Design review: an antibody Fv against a bacterial ATP-dependent zinc protease

The target is an ATP-dependent zinc protease from bacteria, and the sequence used may be one domain of it. The binder is an antibody Fv, with a heavy chain (HC) and a light chain (LC). Structures and binding outcomes here are all computed; none is measured.

Target sequence: MALKSPKSSAATKANRAAADSAARPPRKKKKKIIGWREWVRLPDLGIQRIKAKIDTGARTSALHAHKVAPFTKDSAAYVRFTVHPIQRQRKPEIVCVALVIDERVITHSGGRSEHRYVIRTTMKLGKSRWPVELTLTNRDQMGFRMLIGRQALRRRYLVDPGRSFVVRKKKAKKRRRRAQ

Starting binder, both chains: VH: EVQLQQSGPELVQPGASVKISCKTSGYTSTAKFIHWVKQSHGKSLEWIGGISFSTGKASYKQSFKDKATLTVDKSSSTAYMELNSLTSEDSAVYYCATFFFPYWGQGTLVTVSA VL: DILLTQSPAILSVSPGERVSFSCRASQSIDFRLHWFQQRINGSPRLLIEYINKLASGIPSRFSGSGSGTDFTLTINSVESEDIADYYCQQFDGTSITFGSGTKLEIK

Structure prediction before any mutation:
Amino acid sequence: MALKSPKSSAATKANRAAADSAARPPRKKKKKIIGWREWVRLPDLGIQRIKAKIDTGARTSALHAHKVAPFTKDSAAYVRFTVHPIQRQRKPEIVCVALVIDERVITHSGGRSEHRYVIRTTMKLGKSRWPVELTLTNRDQMGFRMLIGRQALRRRYLVDPGRSFVVRKKKAKKRRRRAQ
Amino acid sequence: EVQLQQSGPELVQPGASVKISCKTSGYTSTAKFIHWVKQSHGKSLEWIGGISFSTGKASYKQSFKDKATLTVDKSSSTAYMELNSLTSEDSAVYYCATFFFPYWGQGTLVTVSA
Amino acid sequence: DILLTQSPAILSVSPGERVSFSCRASQSIDFRLHWFQQRINGSPRLLIEYINKLASGIPSRFSGSGSGTDFTLTINSVESEDIADYYCQQFDGTSITFGSGTKLEIK
Repeated sequence: MALKSPKSSAATKANRAAADSAARPPRKKKKKIIGWREWVRLPDLGIQRIKAKIDTGARTSALHAHKVAPFTKDSAAYVRFTVHPIQRQRKPEIVCVALVIDERVITHSGGRSEHRYVIRTTMKLGKSRWPVELTLTNRDQMGFRMLIGRQALRRRYLVDPGRSFVVRKKKAKKRRRRAQ
Repeated sequence: EVQLQQSGPELVQPGASVKISCKTSGYTSTAKFIHWVKQSHGKSLEWIGGISFSTGKASYKQSFKDKATLTVDKSSSTAYMELNSLTSEDSAVYYCATFFFPYWGQGTLVTVSA
Repeated sequence: DILLTQSPAILSVSPGERVSFSCRASQSIDFRLHWFQQRINGSPRLLIEYINKLASGIPSRFSGSGSGTDFTLTINSVESEDIADYYCQQFDGTSITFGSGTKLEIK
């Protein structure tokens, strides 16, 4: 059985390098305000627009995924999965591949085990982009396909629970296109 | 090349405990989760549980919850499984395996003599 | 838990023959079904992932098929090195179970 020594995969290297170089630092400026829900992009997953709920009660962000299929390529762990980014619609259907950084096995109260995978990918919110970790979940989270946890927001944002879609200069134009 | 090296065979008395090791080597960071599988004489393969090196958190099949304890040592890249209160029904070969099951250890024979 | 029943328990064939291994699930499986080979005194070896995808390094004489509750592993032309036990496995994210196994013997 011939197995190659693992090298930094192109996906692993690209994701980390982009994350490390693009995701810098809290500036001396004050943290920006975001609402309790926002539109985000996940460009490395090919997701142009997904509604995310801010969940400061969770450390790690979550993404609702279907057909989750882990695999190995070039001695690195990946997962292929499908996302339906528009709530209550099965289209568009986006097939994604991402580097896996962790696997967790959750045992439910019936004794059943659930395997969850943690991926690392780039999140874009407004003009800002940085690396985040996402746990792939097999269930919708109260009608949201994506939750953003504390790890992704730390040192970047303050959350206004009374506002929605605050980071929307381009998104606001898209939302108001019909009025133009 | 990813390899999983398990500790050697164990001959133990009923009621005792045994601790099996699984050392990972030749990997990048992809071997960060270890599954454990039991194979009884006569060929059944049965998942016991798994553990994350990054969090140290283990999960178990319900039937093994009171039988097995999984731990990891990050500094040595070694996973461990301890089996307690051994009976003849615990006599088996025990395997560790990586994420997605493409890499398996060589197996550890545990024999519980009456 | 999904029960995987393999039949027959033993297959005995001549070199060069086509052989098929049956795996039946107690409930429908979407796509997370793998096949493993285990030679005498060896560890399990991944052959087929996700019903029909050859794992790395596996010869093309192996193939997988099936859907729902019925799955098949096929060796198109059996070779002596294929003497082994064969297991199906389901992995749906809620449980991991293995089939009862089928032993392949070569006459």

Binder residues are numbered straight along each chain, not by an antibody scheme. The site is mostly strands, target residues 69 to 80, 101 to 105 and 113 to 117, with loop residues at 67, 68, 75 and 100. It mixes a greasy patch (Pro70, Phe71, Ala77, Tyr117) with acids (Asp102, Glu103, Glu114) and bases (Lys67, Arg80, Arg104). In the starting model, HC Phe99 and Phe100 cover the greasy patch, HC Ser52 and Ser54 hydrogen-bond to target Asp102, and LC Asp30 pairs with target Lys67.

Step 1. The swaps are HC serine 52 to proline and LC phenylalanine 31 to glycine. Ser52 hydrogen-bonds to target Asp102; LC Phe31 lies against target Lys67, Val68 and Ala69. The binder bearing both is predicted to underperform the current lead by a wide margin, so the lead stays. The model gives no reliable placement to read new contacts from. Proline lacks serine's hydroxyl and glycine has no side chain, so lost contacts are a plausible cause, though the swaps are not separated.

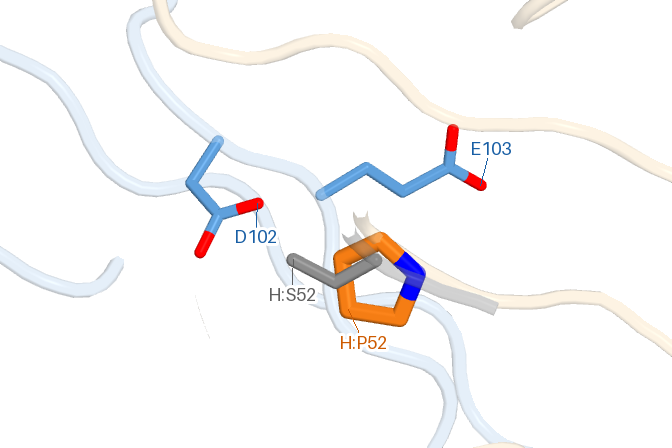
HC serine 52 to proline, laid onto the earlier design's pose near target Asp102 and Glu103, with the old side chain gray, the new one orange and the target blue. Each close-up shows one of several predicted models, with close polar atoms joined by dashes; a bond that most other predictions lack is treated as absent in the text.

Step 2. The swaps are HC alanine 31 to arginine and HC phenylalanine 99 to glycine. Ala31 has no steady contact, while Phe99 covers target Pro70, Ala77, Val100, Glu103 and Tyr117. Predicted binding increases plainly, and this design becomes the current lead. The pose shifts: Arg31 rests on target Asp102 and forms a salt bridge with target Glu133, though near the like-charged Arg104. Gly99 only grazes target Glu103, while HC Phe33 reaches target His115 and HC Tyr103 reaches target Thr72. Arginine's charge suits nearby acids, a likely but unisolated benefit.

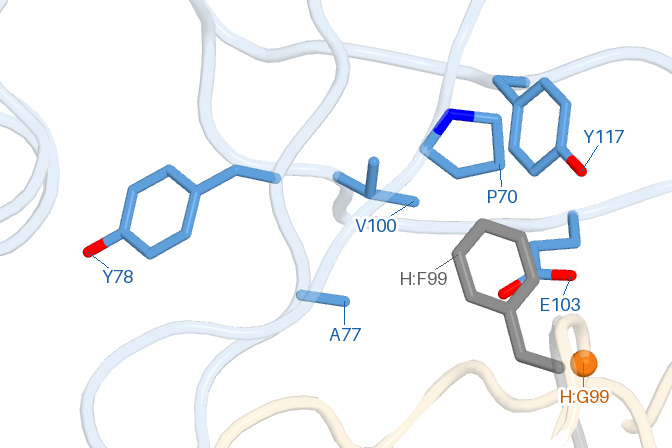
HC phenylalanine 99 to glycine, with target Pro70, Ala77, Tyr78, Val100, Glu103 and Tyr117.

Step 3. Four swaps go in: HC serine 54 to alanine, HC phenylalanine 100 to tyrosine, HC tyrosine 103 to phenylalanine and LC phenylalanine 31 to proline. Ser54 hydrogen-bonds to target Asp102, Phe100 covers target Pro70, Phe71, Thr72 and Ala77, Tyr103 touches target Thr72, and LC Phe31 touches target Lys67. Together they are predicted to shift binding very unfavorably, and the lead is unchanged. Without a dependable pose, no new contacts can be described. Alanine cannot replace serine's hydrogen bond, which may contribute.

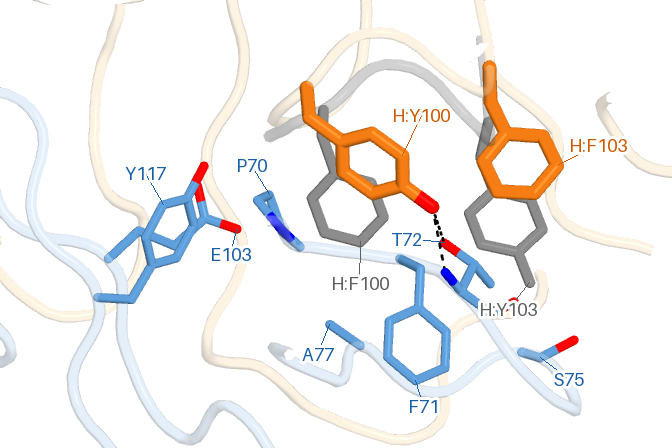
HC phenylalanine 100 to tyrosine and HC tyrosine 103 to phenylalanine, with target Pro70, Phe71, Thr72, Ser75, Ala77, Glu103 and Tyr117.

Step 4. The swaps are HC lysine 32 to arginine, LC arginine 32 to tyrosine and LC glycine 93 to proline. HC Lys32 brushes target Asp102, LC Arg32 hydrogen-bonds to the backbone of target Val68, and LC Gly93 lightly meets target His115. Predicted binding strength grows by a large margin, and this becomes the current lead. LC Tyr32 keeps the Val68 bond, and LC Pro93 gains a backbone-to-backbone bond with target His115. HC Arg32 makes no steady contact, and HC Arg31 loses its salt bridge. These modest changes don't account for the size of the gain.

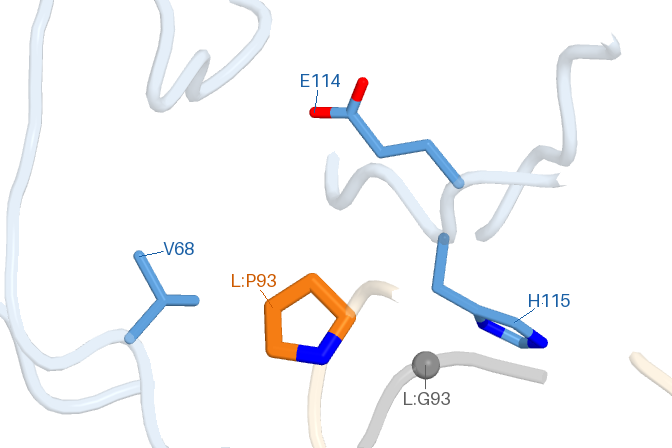
LC glycine 93 to proline, with target Val68, Glu114 and His115.

Step 5. The swaps are HC threonine 30 to tyrosine, HC arginine 31 to glutamate, HC serine 54 to aspartate and LC glutamate 49 to aspartate. Thr30 bonds to the backbone of target Val100 and touches Ile101; Arg31 grazes target Glu103; Ser54 bonds to target Asp102; LC Glu49 grazes target Phe71. The binder bearing all four is predicted to fall far short of the current lead, which stays. HC Asp54 now sits against target Asp102, and Glu31 has no steady contact. Tyr30 touches target Ala77 and Ile101 but loses the Val100 bond. Repulsion between acids is a likely contributor.

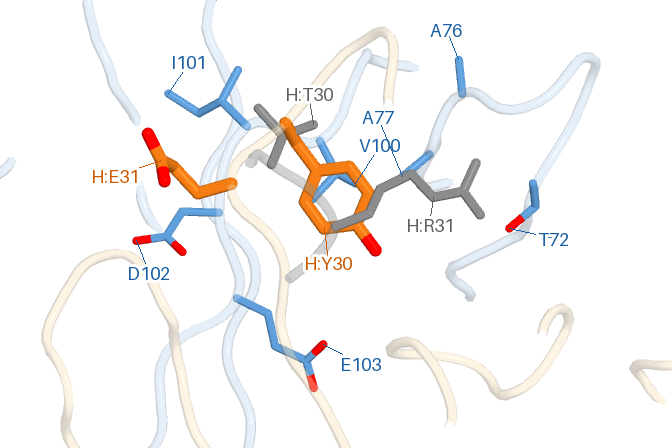
HC threonine 30 to tyrosine and HC arginine 31 to glutamate, with target Thr72, Ala76, Ala77, Val100, Ile101, Asp102 and Glu103.

Step 6. The swaps are HC serine 54 to threonine and LC proline 93 to phenylalanine. Ser54 bonds to target Asp102; LC Pro93 shares a backbone bond with target His115. Predicted binding decreases sharply, leaving the lead in place. Yet both bonds survive: Thr54 also rests on Asp102, and LC Phe93 adds contact with target Val68, His115 and Tyr117. The contacts don't explain the loss.

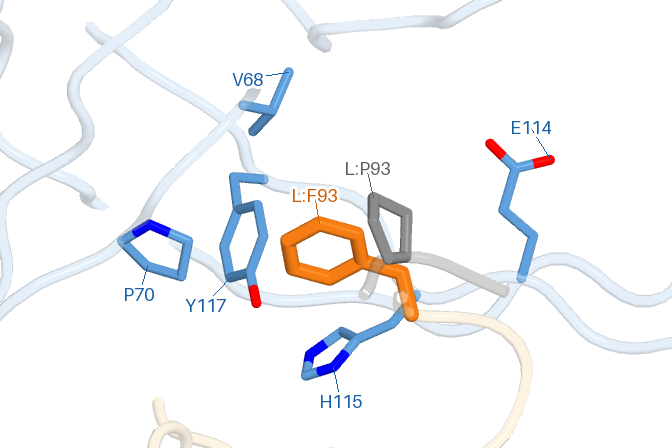
LC proline 93 to phenylalanine, with target Val68, Pro70, Glu114, His115 and Tyr117.

Step 7. The swaps are HC arginine 31 to tryptophan, HC serine 59 to glycine, HC phenylalanine 100 to tryptophan and LC tyrosine 32 to lysine. Arg31 grazes target Glu103, Ser59 lies on target Val105, Phe100 covers target Pro70, Phe71, Thr72, Ala77 and Glu103, and LC Tyr32 bonds to the Val68 backbone. The set is predicted to shift binding strongly the wrong way; the lead holds. Trp31 spreads from target Ala77 to Glu103, Trp100 keeps all but Glu103, and LC Lys32 keeps its bond. However, Gly59 loses most of its contact, as expected without a side chain, and HC Ser52 and Thr55 lose theirs. More aromatic surface is not enough here.

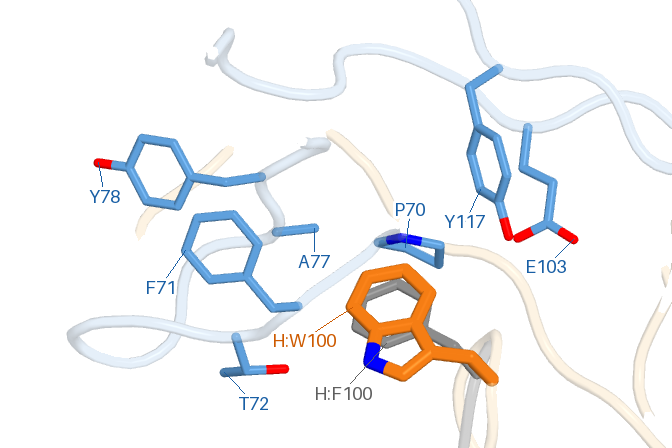
HC phenylalanine 100 to tryptophan, with target Pro70, Phe71, Thr72, Ala77, Tyr78, Glu103 and Tyr117.

Step 8. The swaps are HC serine 52 to threonine, HC glycine 99 to aspartate and LC tyrosine 50 to glycine. Ser52 bonds to the backbone of target Glu103, Gly99 grazes that residue, and LC Tyr50 covers target Ala69 and Pro70 while bonding to Pro70's backbone. Predicted binding strength shrinks greatly, and the lead remains. The placement is too uncertain to read. Losing tyrosine's ring and hydroxyl from LC 50 could be costly, but the swaps are not separated.

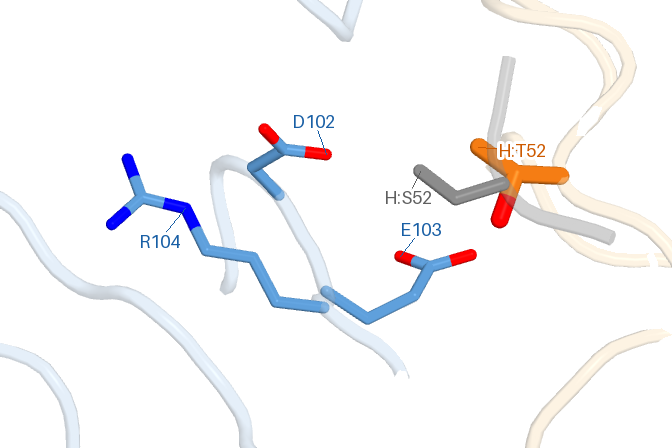
HC serine 52 to threonine, with target Asp102, Glu103 and Arg104.

Step 9. The swaps are HC arginine 31 to asparagine, HC threonine 55 to glutamate, LC phenylalanine 31 to tyrosine and LC proline 93 to serine. Arg31 grazes target Glu103, Thr55 rests on target Arg104, LC Phe31 touches target Lys67 and Ala69, and LC Pro93 shares its backbone bond with target His115. The binder bearing them is predicted to perform about like the current lead, which is kept. Asn31 has no steady contact, but the other three keep theirs, and HC Lys57 gains contacts with target Val105 and Thr107 as the pose shifts. Tyrosine probably substitutes well at LC 31 because it keeps the aromatic ring.

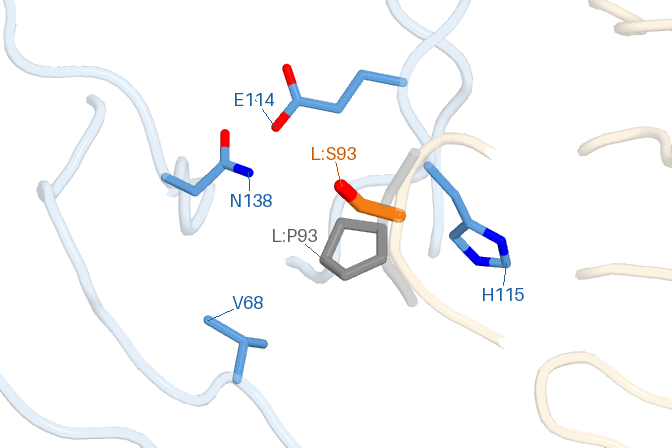
LC proline 93 to serine, with target Val68, Glu114, His115 and Asn138.

Step 10. The swaps are HC threonine 30 to glycine, HC phenylalanine 100 to valine and LC tyrosine 50 to arginine. Thr30 bonds to the Val100 backbone, Phe100 covers the greasy patch and target Glu103, and LC Tyr50 holds target Ala69 and Pro70. Predicted binding decreases by a wide margin, so the lead stays. No trustworthy pose shows the new contacts. Valine is smaller than phenylalanine and probably covers less of the patch.

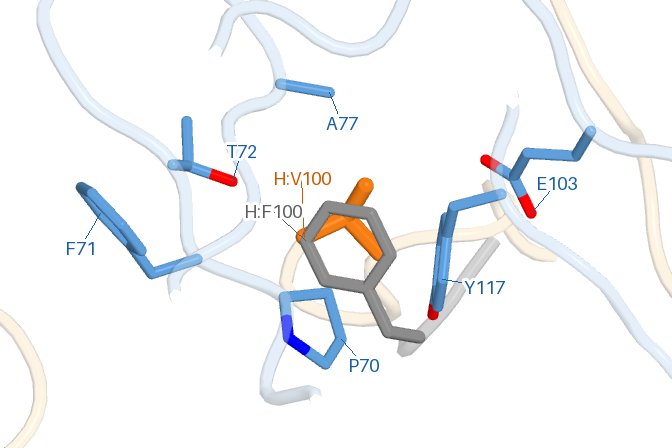
HC phenylalanine 100 to valine, with target Pro70, Phe71, Thr72, Ala77, Glu103 and Tyr117.

Step 11. The swaps are HC lysine 57 to tryptophan and HC glycine 99 to tyrosine. Lys57 grazes target Val105 and Gly99 grazes target Glu103. The pair is predicted to shift binding very unfavorably, and the lead is retained. Tyr99 gains broad contact with target Pro70, Ala77, Val100 and Tyr117, plus a bond to Tyr78's backbone, but Trp57 finds no steady contact. The pose moves, and HC Phe100 loses target Ala77. Perhaps the bulky Tyr99 competes with Phe100 for the same patch.

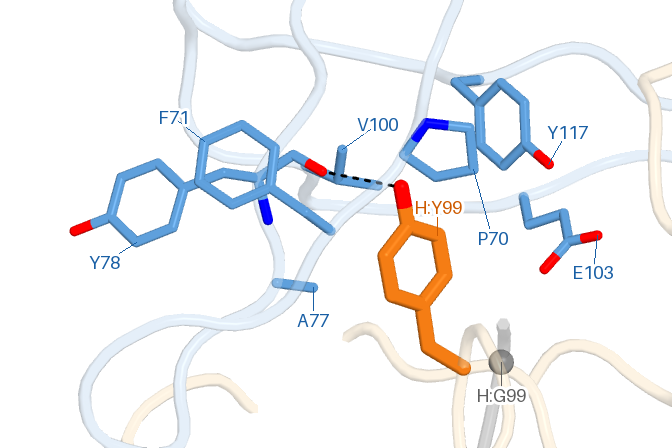
HC glycine 99 to tyrosine, the old binder laid onto the new pose, with target Pro70, Phe71, Ala77, Tyr78, Val100, Glu103 and Tyr117.

Step 12. The swaps are HC serine 59 to glycine, LC aspartate 30 to tyrosine and LC tyrosine 32 to glutamate. Ser59 lies on target Val105, LC Asp30 pairs with target Lys67, and LC Tyr32 bonds to the Val68 backbone. Predicted binding strength shrinks greatly; the lead is untouched. LC Tyr30 still bonds to and touches Lys67, but without the opposite charge, and LC Glu32 has no steady contact. Losing that charge pairing is a plausible part of the cost.

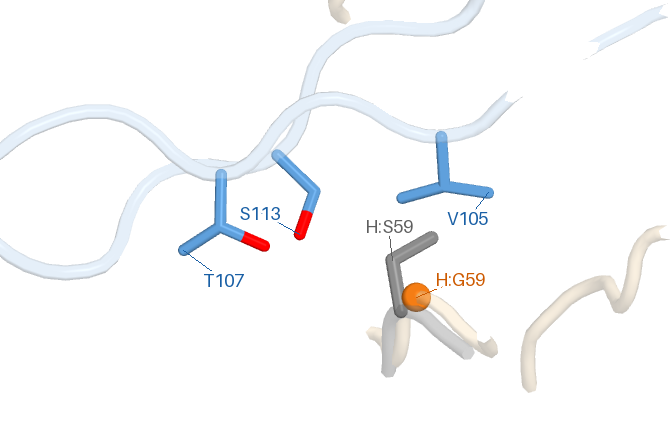
HC serine 59 to glycine, with target Val105, Thr107 and Ser113.

Step 13. The swaps are HC proline 102 to alanine and LC alanine 55 to glutamine. Pro102 grazes target Thr72; LC Ala55 has no steady contact. The binder bearing both is predicted to perform about like the current lead, which is kept. Ala102 still grazes Thr72 and LC Gln55 touches nothing steadily, which fits the small effect.

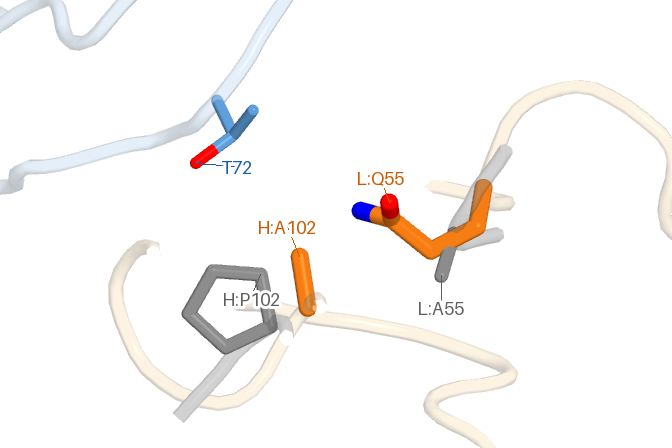
HC proline 102 to alanine and LC alanine 55 to glutamine, with target Thr72.

Step 14. The swaps are HC serine 29 to phenylalanine, HC phenylalanine 33 to methionine, HC proline 102 to alanine and LC isoleucine 96 to valine. Phe33 covers target Glu103, Val105 and His115, Pro102 grazes target Thr72, and the other two lack steady contact. Predicted binding increases plainly, and this design becomes the current lead. Met33 keeps all three contacts, as a large nonpolar side chain plausibly can. Ala102 now rests on Thr72, and HC Arg31 gains a backbone-to-backbone bond with target Glu103. HC Phe29 and LC Val96 touch nothing steadily, so the source of the gain is unclear.

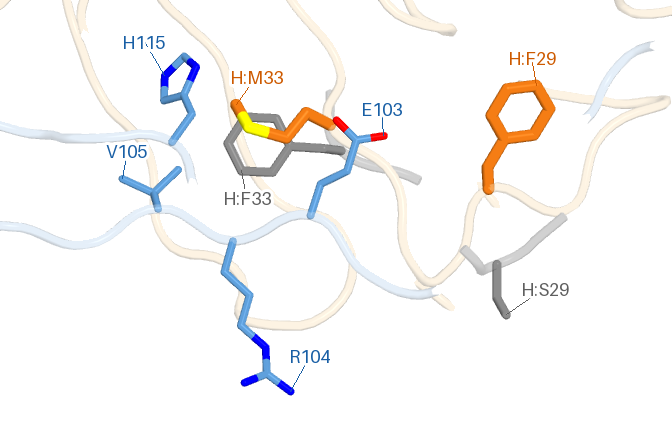
HC phenylalanine 33 to methionine and HC serine 29 to phenylalanine, with target Glu103, Arg104, Val105 and His115.

Step 15. The swaps are HC serine 52 to tyrosine and HC phenylalanine 100 to serine. Ser52 bonds to the Glu103 backbone; Phe100 covers target Pro70, Phe71, Ala77, Glu103 and Tyr117. Together they are predicted to shift binding very unfavorably, and the lead stands. Tyr52 gains contact with target Glu103, Arg104, Val105 and His115, but Ser100 only grazes Pro70 and Tyr117. Small, polar serine is a poor replacement for phenylalanine on a greasy patch, a likely part of the loss.

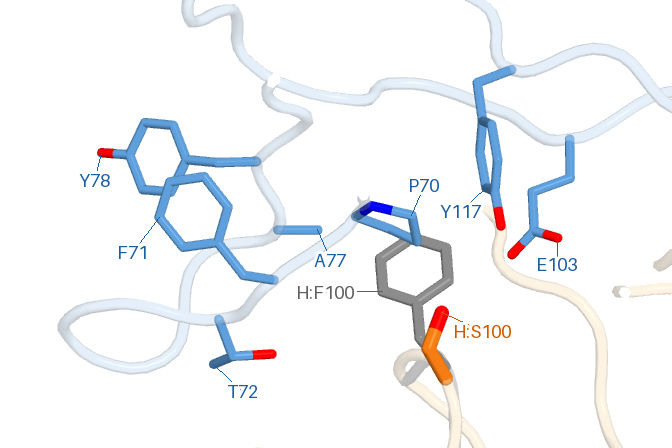
HC phenylalanine 100 to serine, with target Pro70, Phe71, Thr72, Ala77, Tyr78, Glu103 and Tyr117.

The best design overall is the one from step 14, predicted to bind far better than the start.

Final binder, both chains: VH: EVQLQQSGPELVQPGASVKISCKTSGYTFTRRMIHWVKQSHGKSLEWIGGISFSTGKASYKQSFKDKATLTVDKSSSTAYMELNSLTSEDSAVYYCATGFFAYWGQGTLVTVSA VL: DILLTQSPAILSVSPGERVSFSCRASQSIDFYLHWFQQRINGSPRLLIEYINKLASGIPSRFSGSGSGTDFTLTINSVESEDIADYYCQQFDPTSVTFGSGTKLEIK

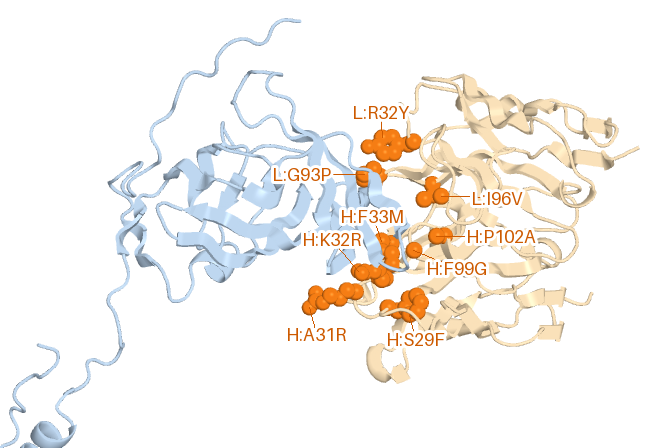
The whole final complex, target pale blue and binder pale orange, with side chains that differ from the start as orange spheres.

What this target wants, as far as the predictions favor, is one well-seated aromatic on its greasy patch and small polar groups beside its acids. HC Phe100 fills the first role; tyrosine, tryptophan, valine and serine there all appear in much weaker combinations. HC Gly99 leaves it room, and aspartate or tyrosine at 99 fares no better in company. HC Ser52 and Ser54 serve the acidic edge, where every replacement tried belongs to a losing set; an added acid at 54 is the clearest thing to avoid. HC Arg31 suits that edge too, but asparagine is tolerated in one combination, so it may not be essential. HC 33 accepts a large nonpolar side chain, and HC Ser59 is best not cut to glycine.

On the light chain, the predictions favor Asp30 opposite target Lys67, an aromatic at 31, and Tyr50 over target Ala69 and Pro70. Tyr32 is worth keeping, with its bond to Val68's backbone. At 93, proline and serine both keep the backbone bond to His115, while phenylalanine appears in a much weaker pair. Most of these swaps came in groups, so each position's share remains uncertain, and extra contact alone is a poor guide: several variants gain surface and still lose predicted binding.